Substitutions in an antibody Fv modelled against a carrier domain-containing protein from the PVC group

Target sequence: MKDNKDIVKKITDYIATNYSDRVDMTRLPMQGGLISYLGIDSMHSLEILIDMESIFGIEITDELLSIKLVDNVEYLTETISRILCKTG

Starting Fv sequence: VH: EVKLVESGGGLVQPGGSRKLSCAASGFTLRTYGMAWVRQAPGKGPEWVAFIIVVFNEEYYADTVTGRFTISRENAKNTLYLEMSSLRSEDTAMYYCARINPRGEYGRPIDYWGQGTSVTVSS VL: DVVMTQTPLSLPVSLGDQASISCRSSQSLLDGLGNIYLHWYLQKPGQSPKLLIYKVSNRFSGVPDRFSGSGSGTDFTLKISRVEAEDLGVYFCSQDTSYPYTFGGGTKLEIK

Structure prediction before any mutation:
Amino acid sequence: MKDNKDIVKKITDYIATNYSDRVDMTRLPMQGGLISYLGIDSMHSLEILIDMESIFGIEITDELLSIKLVDNVEYLTETISRILCKTG
Amino acid sequence: EVKLVESGGGLVQPGGSRKLSCAASGFTLRTYGMAWVRQAPGKGPEWVAFIIVVFNEEYYADTVTGRFTISRENAKNTLYLEMSSLRSEDTAMYYCARINPRGEYGRPIDYWGQGTSVTVSS
Amino acid sequence: DVVMTQTPLSLPVSLGDQASISCRSSQSLLDGLGNIYLHWYLQKPGQSPKLLIYKVSNRFSGVPDRFSGSGSGTDFTLKISRVEAEDLGVYFCSQDTSYPYTFGGGTKLEIK
């Protein structure tokens, strides 16, 4: 299993880099509601998933891909952790 | 090299149906927005339908809602447009279009196919 | 829907002339994040459209520097500093700030 703290940090650092001018990072929802909190649409959500694949060097299979992955940082973290564990 | 090839057009009577295909190569549909855009003779393009392939999210222009269906077959890397209840105002060249997902570009159509012509005439 | 109005409908030029094409939107294309999703395409005779300019002023890959875009709010301009034969065709603006996404009716650049 990969260290979930490291995964979460990379995700939140990505959000801070790309969205901090628009949101309060201390109030970032981690368990759902991220999409509405960031005020993004489905094309932004696609861009985020592509960036996650690049950052972590993974491919998220079509059966795991959903807009809910972008909406929930903890769920995304768990999904990334399982993929990294499976390939490692 | 990115390539989009449309097929399935032709002459059809009002009230008829058609299914258009767009074979994509040089990329996979998975990480893109895909669209159908039409252009009537002597007019500007008109957005018809749009799909975010990975999320299976479909969007339609009001002029075609309830009559047209966008879909895809990821294994064949192919986009479809099913058209029913066709009207004379649907007569146009139909283009398959790829939408760049990167916000830095503003999500333009970065590649268009050659188009396939649909003529609705009684 | 956001209406995109292009002027002129036809722009006859001599080779080497500067050309200027206008695109006006029925409402501001500025979004809440400070972006303007206004793009320009060229459709050469017998061809499908190709991207020229994205986000008002950015040239797409392979587009010569004689093409430039400018504008803000509702008024946008595409300029060609020295028209060449390969520049002839129909130019379209588009917006994707507001759903549904819309195109202008086109400006035909043609030889005098």

The site centres on a helical stretch of the target, Ser42 to Glu53, where hydrophobic Met43, Leu46, Leu49 and Ile50 lie among acidic Glu47, Asp51 and Glu53. It extends to Glu59 through Val70 on one side and Tyr19, Arg22 and Leu38 on the other. Antibody residues are marked HC (heavy chain) or LC (light chain) and numbered sequentially along each chain; unmarked residues belong to the target. All structures and binding effects are computed, not measured. Each design is made from, and compared with, the incumbent, the best design so far.

Design 1. HC T31R/Y59F changes CDR-H1 Thr31, which rests on Ile50, and CDR-H2 Tyr59, which grazes Ser42. Predicted binding is essentially unchanged, and the starting Fv remains the incumbent. HC Arg31 forms a salt bridge with Glu53 and a hydrogen bond to the Ile60 backbone, while HC Phe59 makes no steady contact. HC Arg30 loses its own bridge to Glu53, so the new arginine may simply take over an existing role.

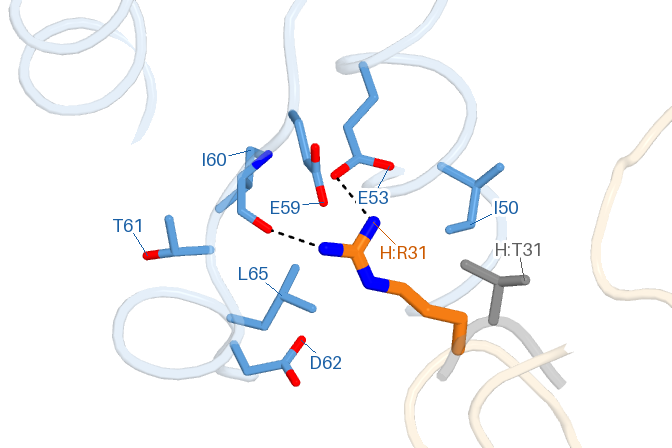
HC T31R near Ile50, Glu53 and Ile60, with the old side chain gray, the new one orange and target residues blue. These views use one predicted model apiece and draw its polar contacts as dashes; the discussion ignores those that don't recur across predictions.

Design 2. HC R30K/G33S alters two CDR-H1 residues. HC Arg30 pairs with Glu53 and Asp62 and hydrogen-bonds to the Ile60 backbone; HC Gly33 brushes Met43 and Leu46. The design ranks far worse and cannot be placed reliably on the target. Lysine keeps the charge but lacks arginine's branched array of hydrogen-bond donors, and serine may crowd the helix; either could be responsible.

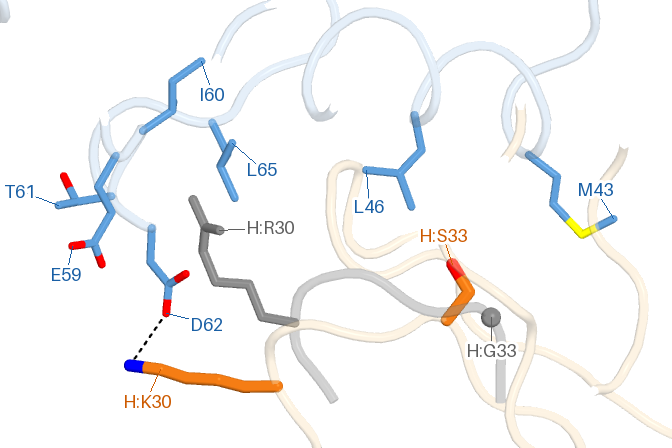
HC R30K/G33S with Met43, Leu46, Ile60 and Asp62.

Design 3. HC R30N/LC L33M replaces the same arginine and the CDR-L1 leucine that lies against Arg22. The pair is predicted to destabilize the complex greatly, leaving the binding mode uncertain. Short, neutral asparagine cannot form salt bridges, a plausible cause, although the methionine's effect is not separable.

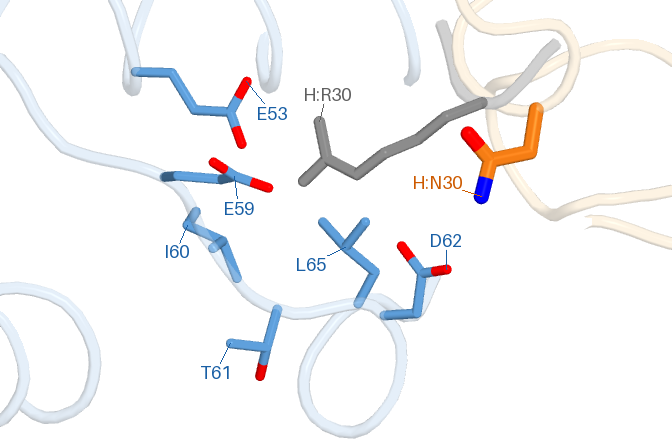
HC R30N superposed on the incumbent's pose, near Glu53, Ile60 and Asp62.

Design 4. HC F55L/N100L changes CDR-H2 Phe55, which packs against Ser42, Ser45, Leu46, Leu49, Ser66 and Ile67, and CDR-H3 Asn100, which just reaches Met43. Predicted binding is sharply reduced, and no dependable pose emerges. Leucine may underfill the space the ring occupied, though the CDR-H3 substitution could also disturb its loop.

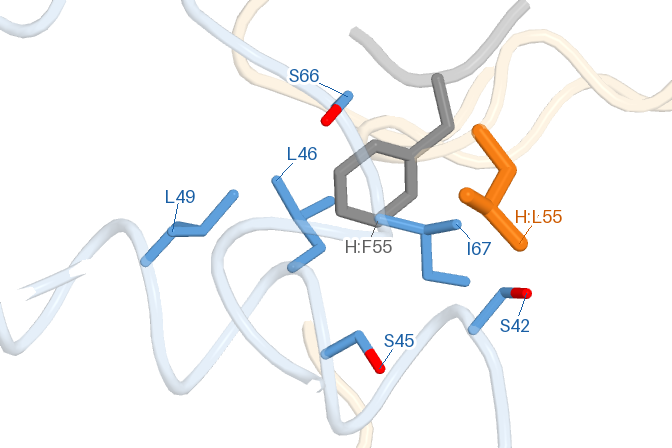
HC F55L superposed on the incumbent's pose, among Ser45, Leu46, Leu49 and Ile67.

Design 5. HC R30K/LC L33S substitutes the arginine bridging Glu53 and Asp62 and the leucine on Arg22. It ranks far worse, with no well-defined placement. Every replacement of HC Arg30 so far has fared this way whatever its partner, suggesting that positive charge alone is insufficient there.

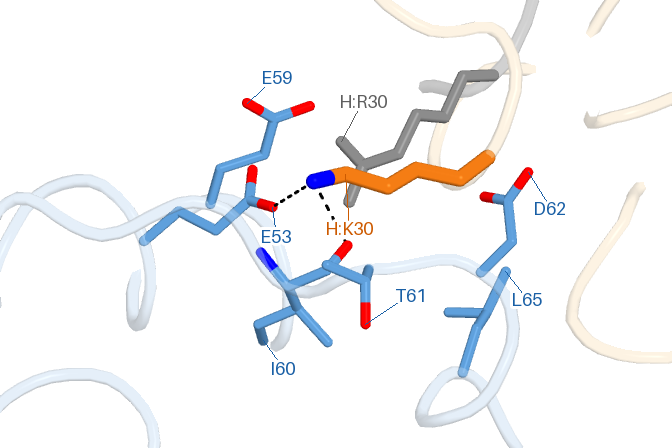
HC R30K beside Glu53, Ile60 and Asp62.

Design 6. HC V54A/LC L33Y shrinks the CDR-H2 valine touching Leu46 and Leu65 and enlarges the leucine on Arg22. The combination is predicted to stabilize the complex greatly and becomes the incumbent. HC Ala54 only skims the two leucines, while LC Tyr33 packs on Arg22. An aromatic ring suits an arginine's flat guanidinium group, and alanine may ease crowding, but neither can be credited alone.

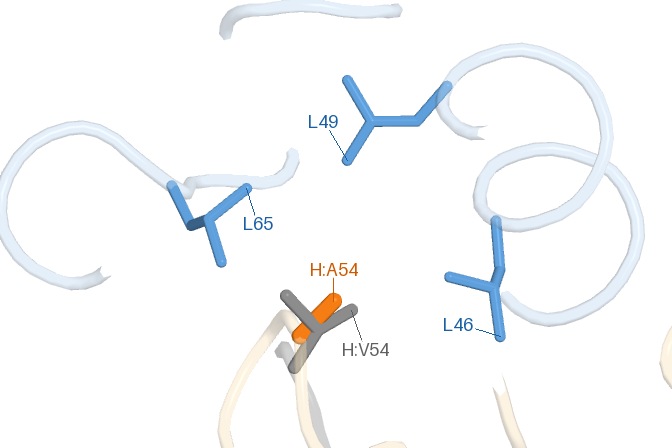
HC V54A facing Leu46, Leu49 and Leu65.

Design 7. HC I52V/LC Y101R trims CDR-H2 Ile52, now against Ser42, Met43 and Leu46, and replaces a CDR-L3 tyrosine with no steady target contact. Predicted binding is improved, and both substitutions are carried forward. HC Val52 keeps the same neighbours, HC Tyr59 gains a hydrogen bond to Ser42, and LC Arg101 makes no lasting contact. The smaller side chain may let CDR-H2 settle more favorably.

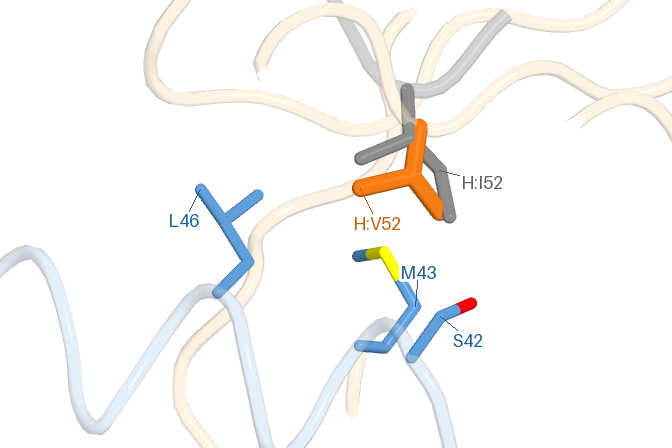
HC I52V against Ser42, Met43 and Leu46.

Design 8. HC I99Y/P101V changes CDR-H3 Ile99, which contacts Met43, and Pro101, which sits on Leu46 and Ile50. The design ranks worse and is set aside. Both new residues meet the target only lightly, and HC Tyr59 loses its bond to Ser42. Looser packing on the helix, perhaps with the loss of proline's rigidity, seems to outweigh new contacts from HC Arg30 to Glu59 and Leu65.

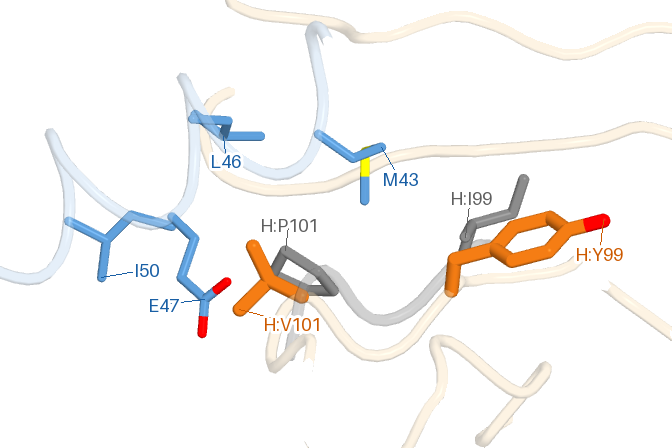
HC I99Y/P101V with Met43, Leu46, Glu47 and Ile50.

Design 9. HC F55W/P101K enlarges the ring lying among Ser45, Leu46, Leu49, Ser66 and Ile67, and replaces the proline on Leu46 and Ile50. Predicted binding is greatly reduced. HC Trp55 actually adds packing on Ser42 and Val70 and a hydrogen bond to the Ser42 backbone, but HC Lys101 scarcely engages the helix, and HC Val52 loses Leu46. Removing the proline may be the cost, or the larger ring may displace its neighbours.

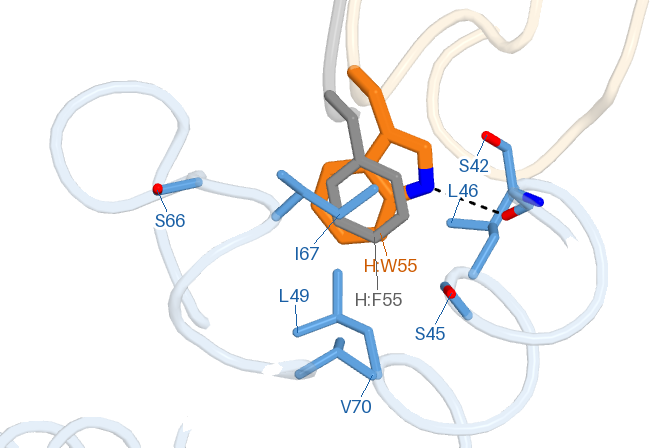
HC F55W among Ser42, Leu46, Leu49, Ile67 and Val70.

Design 10. HC T31S/LC D96F removes a methyl group from the threonine on Ile50 and replaces a CDR-L3 aspartate that has no steady target contact. The design ranks better and becomes the incumbent. HC Ser31 only brushes Leu46 and Ile50, and LC Phe96 has no stable contact. HC Arg30 gains Leu65, HC Phe55 gains Val70, and HC Pro101 exchanges Ile50 for Glu47. The benefit appears indirect, perhaps from reseated loops or one less negative charge facing an acidic target.

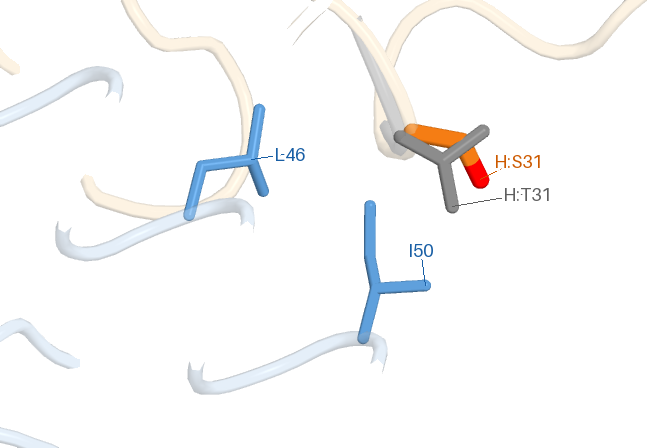
HC T31S beside Leu46 and Ile50.

Design 11. HC I99W/P101W puts tryptophans in place of the isoleucine on Met43 and the proline now on Leu46 and Glu47. This is predicted to destabilize the complex severely, and the Fv has no trustworthy orientation. There is probably too little room for two large rings between CDR-H3 and the helix.

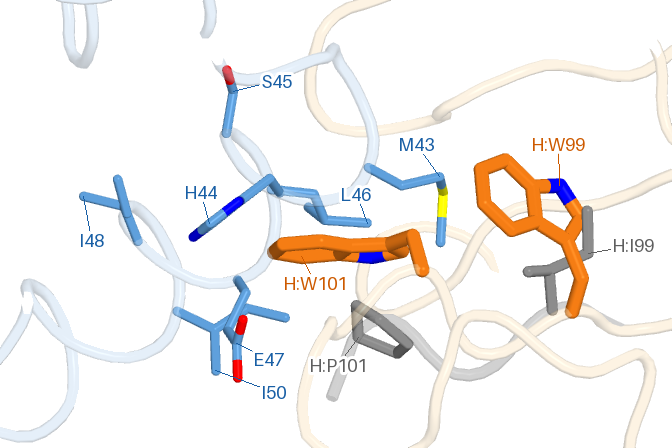
HC I99W/P101W superposed on the incumbent's pose, near Met43, Leu46, Glu47 and Ile50.

Design 12. HC G103L/LC Y33V changes the CDR-H3 glycine whose backbone hydrogen-bonds to Glu47, and the tyrosine that now packs on Tyr19 and Arg22 and hydrogen-bonds to the Leu38 backbone. The design ranks far worse. HC Leu103 keeps the backbone bond and adds packing on His44, whereas LC Val33 loses steady contact with the target. That loss is a likely contributor, though HC Arg107 also gives up its hydrogen bond to His44.

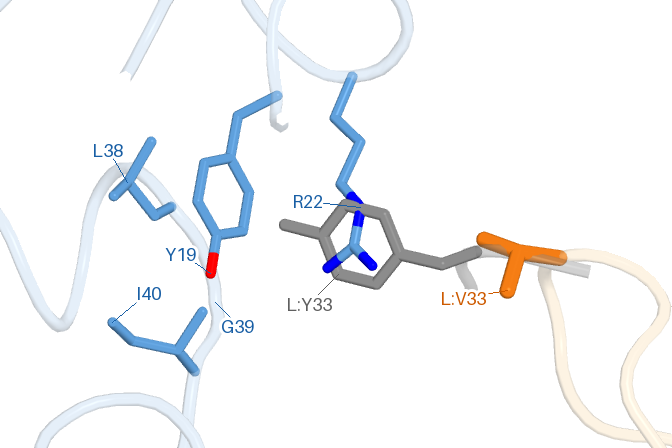
LC Y33V near Tyr19, Arg22 and Leu38.

Design 13. HC V52Y/LC Y33T replaces the valine against Ser42, Met43 and Leu46 and the tyrosine spanning Tyr19, Arg22 and Leu38. Predicted binding is much reduced, with no reliable model of the complex. Tyrosine may be too large for a position that accommodates valine or isoleucine, and threonine is probably too short to preserve the light-chain contacts.

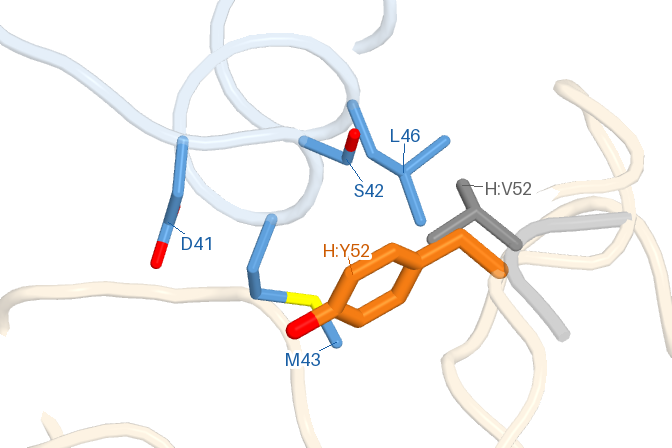
HC V52Y with Ser42, Met43 and Leu46.

Design 14. LC G32Y/Y33N moves the CDR-L1 tyrosine back one position, from its place on Tyr19, Arg22 and Leu38 to that of a glycine without steady contact. The design ranks about level with the incumbent, which stays. LC Tyr32 packs on Arg22 and hydrogen-bonds to the Gly39 backbone, while LC Asn33 both packs on and hydrogen-bonds to Arg22. Together they appear to compensate for the original ring.

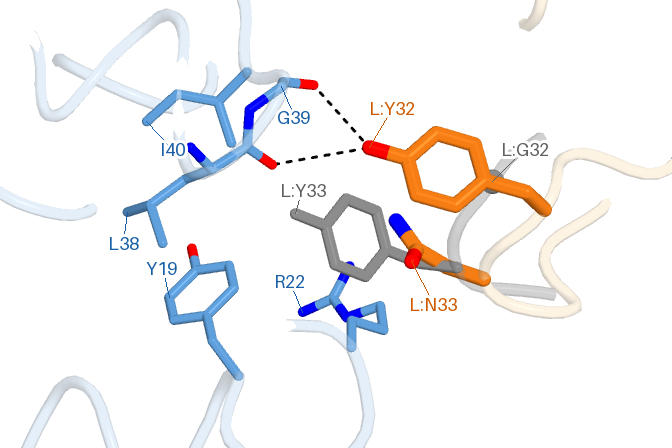
LC G32Y/Y33N near Tyr19, Arg22, Leu38 and Gly39.

Design 15. HC I99Q/LC R101Y changes the isoleucine on Met43 and reverts the CDR-L3 arginine, which lacks steady contact. Predicted binding is about unchanged, and the incumbent is kept. HC Gln99 still packs on Met43, LC Tyr101 grazes it, and HC Glu57 gains a hydrogen bond to Ser42. HC position 99 thus seems to accept a polar residue of moderate size, and LC Arg101 looks dispensable in this setting.

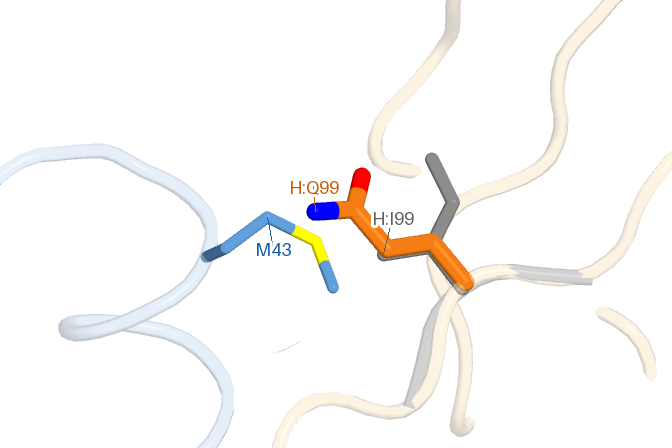
HC I99Q against Met43.

Design 16. HC R30I/E57M replaces the arginine that engages Glu53, the Ile60 backbone and Leu65, and a CDR-H2 glutamate lightly touching Ser42 and Ile67. The pair is predicted to destabilize the complex strongly, and its geometry is unresolved. Isoleucine can supply neither the salt bridge nor the side-chain hydrogen bond, consistent with earlier results at HC position 30, though the methionine may contribute.

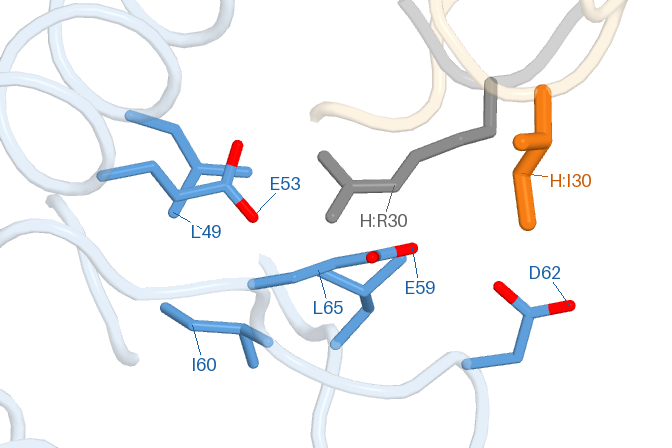
HC R30I superposed on the incumbent's pose, near Glu53, Ile60 and Leu65.

Design 17. HC G33S/E57V alters the glycine close to Met43 and Leu46 and the glutamate close to Ser42 and Ile67. It ranks far worse and cannot be positioned with confidence. Such light contacts do not explain so large a drop. Each position also changed in an earlier design that ranked far worse, but alongside HC Arg30, so neither is isolated.

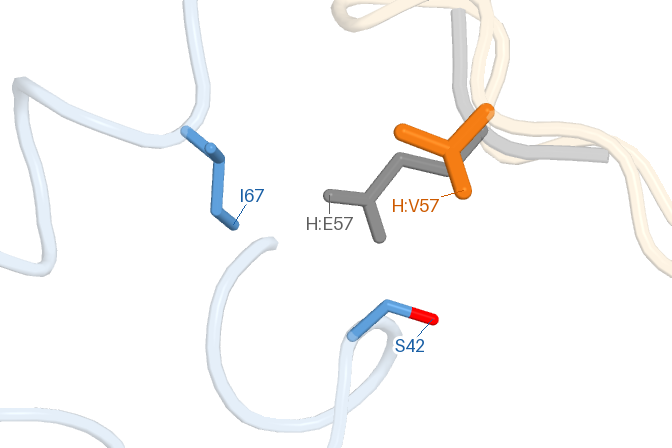
HC E57V superposed on the incumbent's pose, beside Ser42 and Ile67.

Design 18. HC F50H/A54P changes the CDR-H2 phenylalanine on Met43 and the alanine skirting Leu46, Leu49, Leu65 and Ser66. Predicted binding is greatly reduced, and no credible pose is obtained. Histidine is a more polar partner for methionine, and proline may distort the loop just before HC Phe55; either could account for the result.

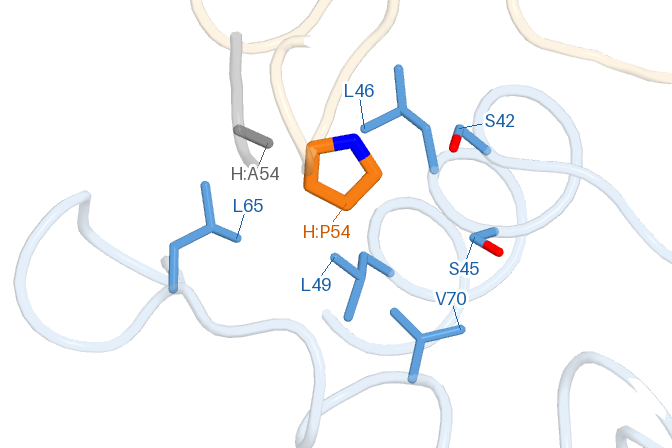
HC A54P near Leu46, Leu49 and Leu65.

The best design overall is design 10, carrying HC T31S/I52V/V54A and LC L33Y/D96F/Y101R. It ranks far better than the starting Fv, and its interface is predicted with confidence.

Final Fv sequence: VH: EVKLVESGGGLVQPGGSRKLSCAASGFTLRSYGMAWVRQAPGKGPEWVAFIVVAFNEEYYADTVTGRFTISRENAKNTLYLEMSSLRSEDTAMYYCARINPRGEYGRPIDYWGQGTSVTVSS VL: DVVMTQTPLSLPVSLGDQASISCRSSQSLLDGYGNIYLHWYLQKPGQSPKLLIYKVSNRFSGVPDRFSGSGSGTDFTLKISRVEAEDLGVYFCSQFTSYPRTFGGGTKLEIK

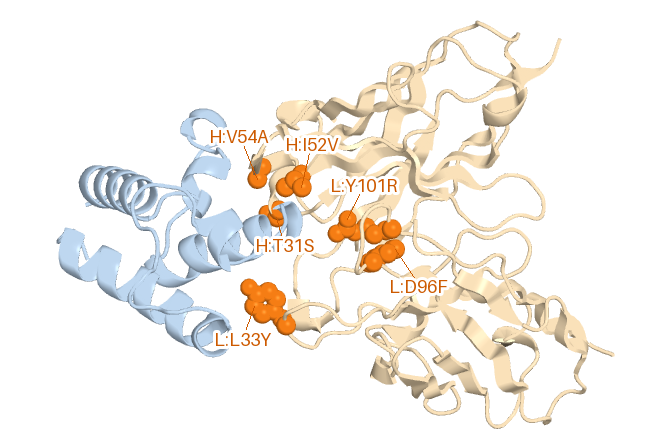
The final complex, with the target pale blue, the Fv pale orange and side chains that differ from the start as orange spheres.

The predictions favor a compact hydrophobic centre flanked by arginines, although substitutions were always paired and single-position preferences remain inferences. HC Phe55 fills the surface formed by Leu46, Leu49, Ile67 and Val70; HC Phe50, Val52 and Ile99 cover Met43; and HC Pro101 rests on Leu46 and Glu47. Among the acidic residues, HC Arg30 pairs with Glu53 and bonds to the Ile60 backbone, HC Arg102 pairs with Glu47 and Asp51, and HC Arg107 engages Glu47 and His44, though the last two were never varied. Hydrogen bonds from HC Tyr59 to Ser42, framework HC Asn74 to Asp62 and the HC Gly103 backbone to Glu47 complete the heavy-chain interface.

The predictions also favor small side chains at HC positions 31, 52 and 54, and a CDR-L1 tyrosine against Arg22, at LC position 33 or at 32 with asparagine beside it. They disfavor replacing HC Arg30, Phe55 or Pro101, putting large aromatics at HC positions 52 or 99, and removing the CDR-L1 ring without compensation. Designs altering HC Gly33, Phe50, Glu57 or Gly103 also ranked poorly, although their share of the predicted loss is uncertain.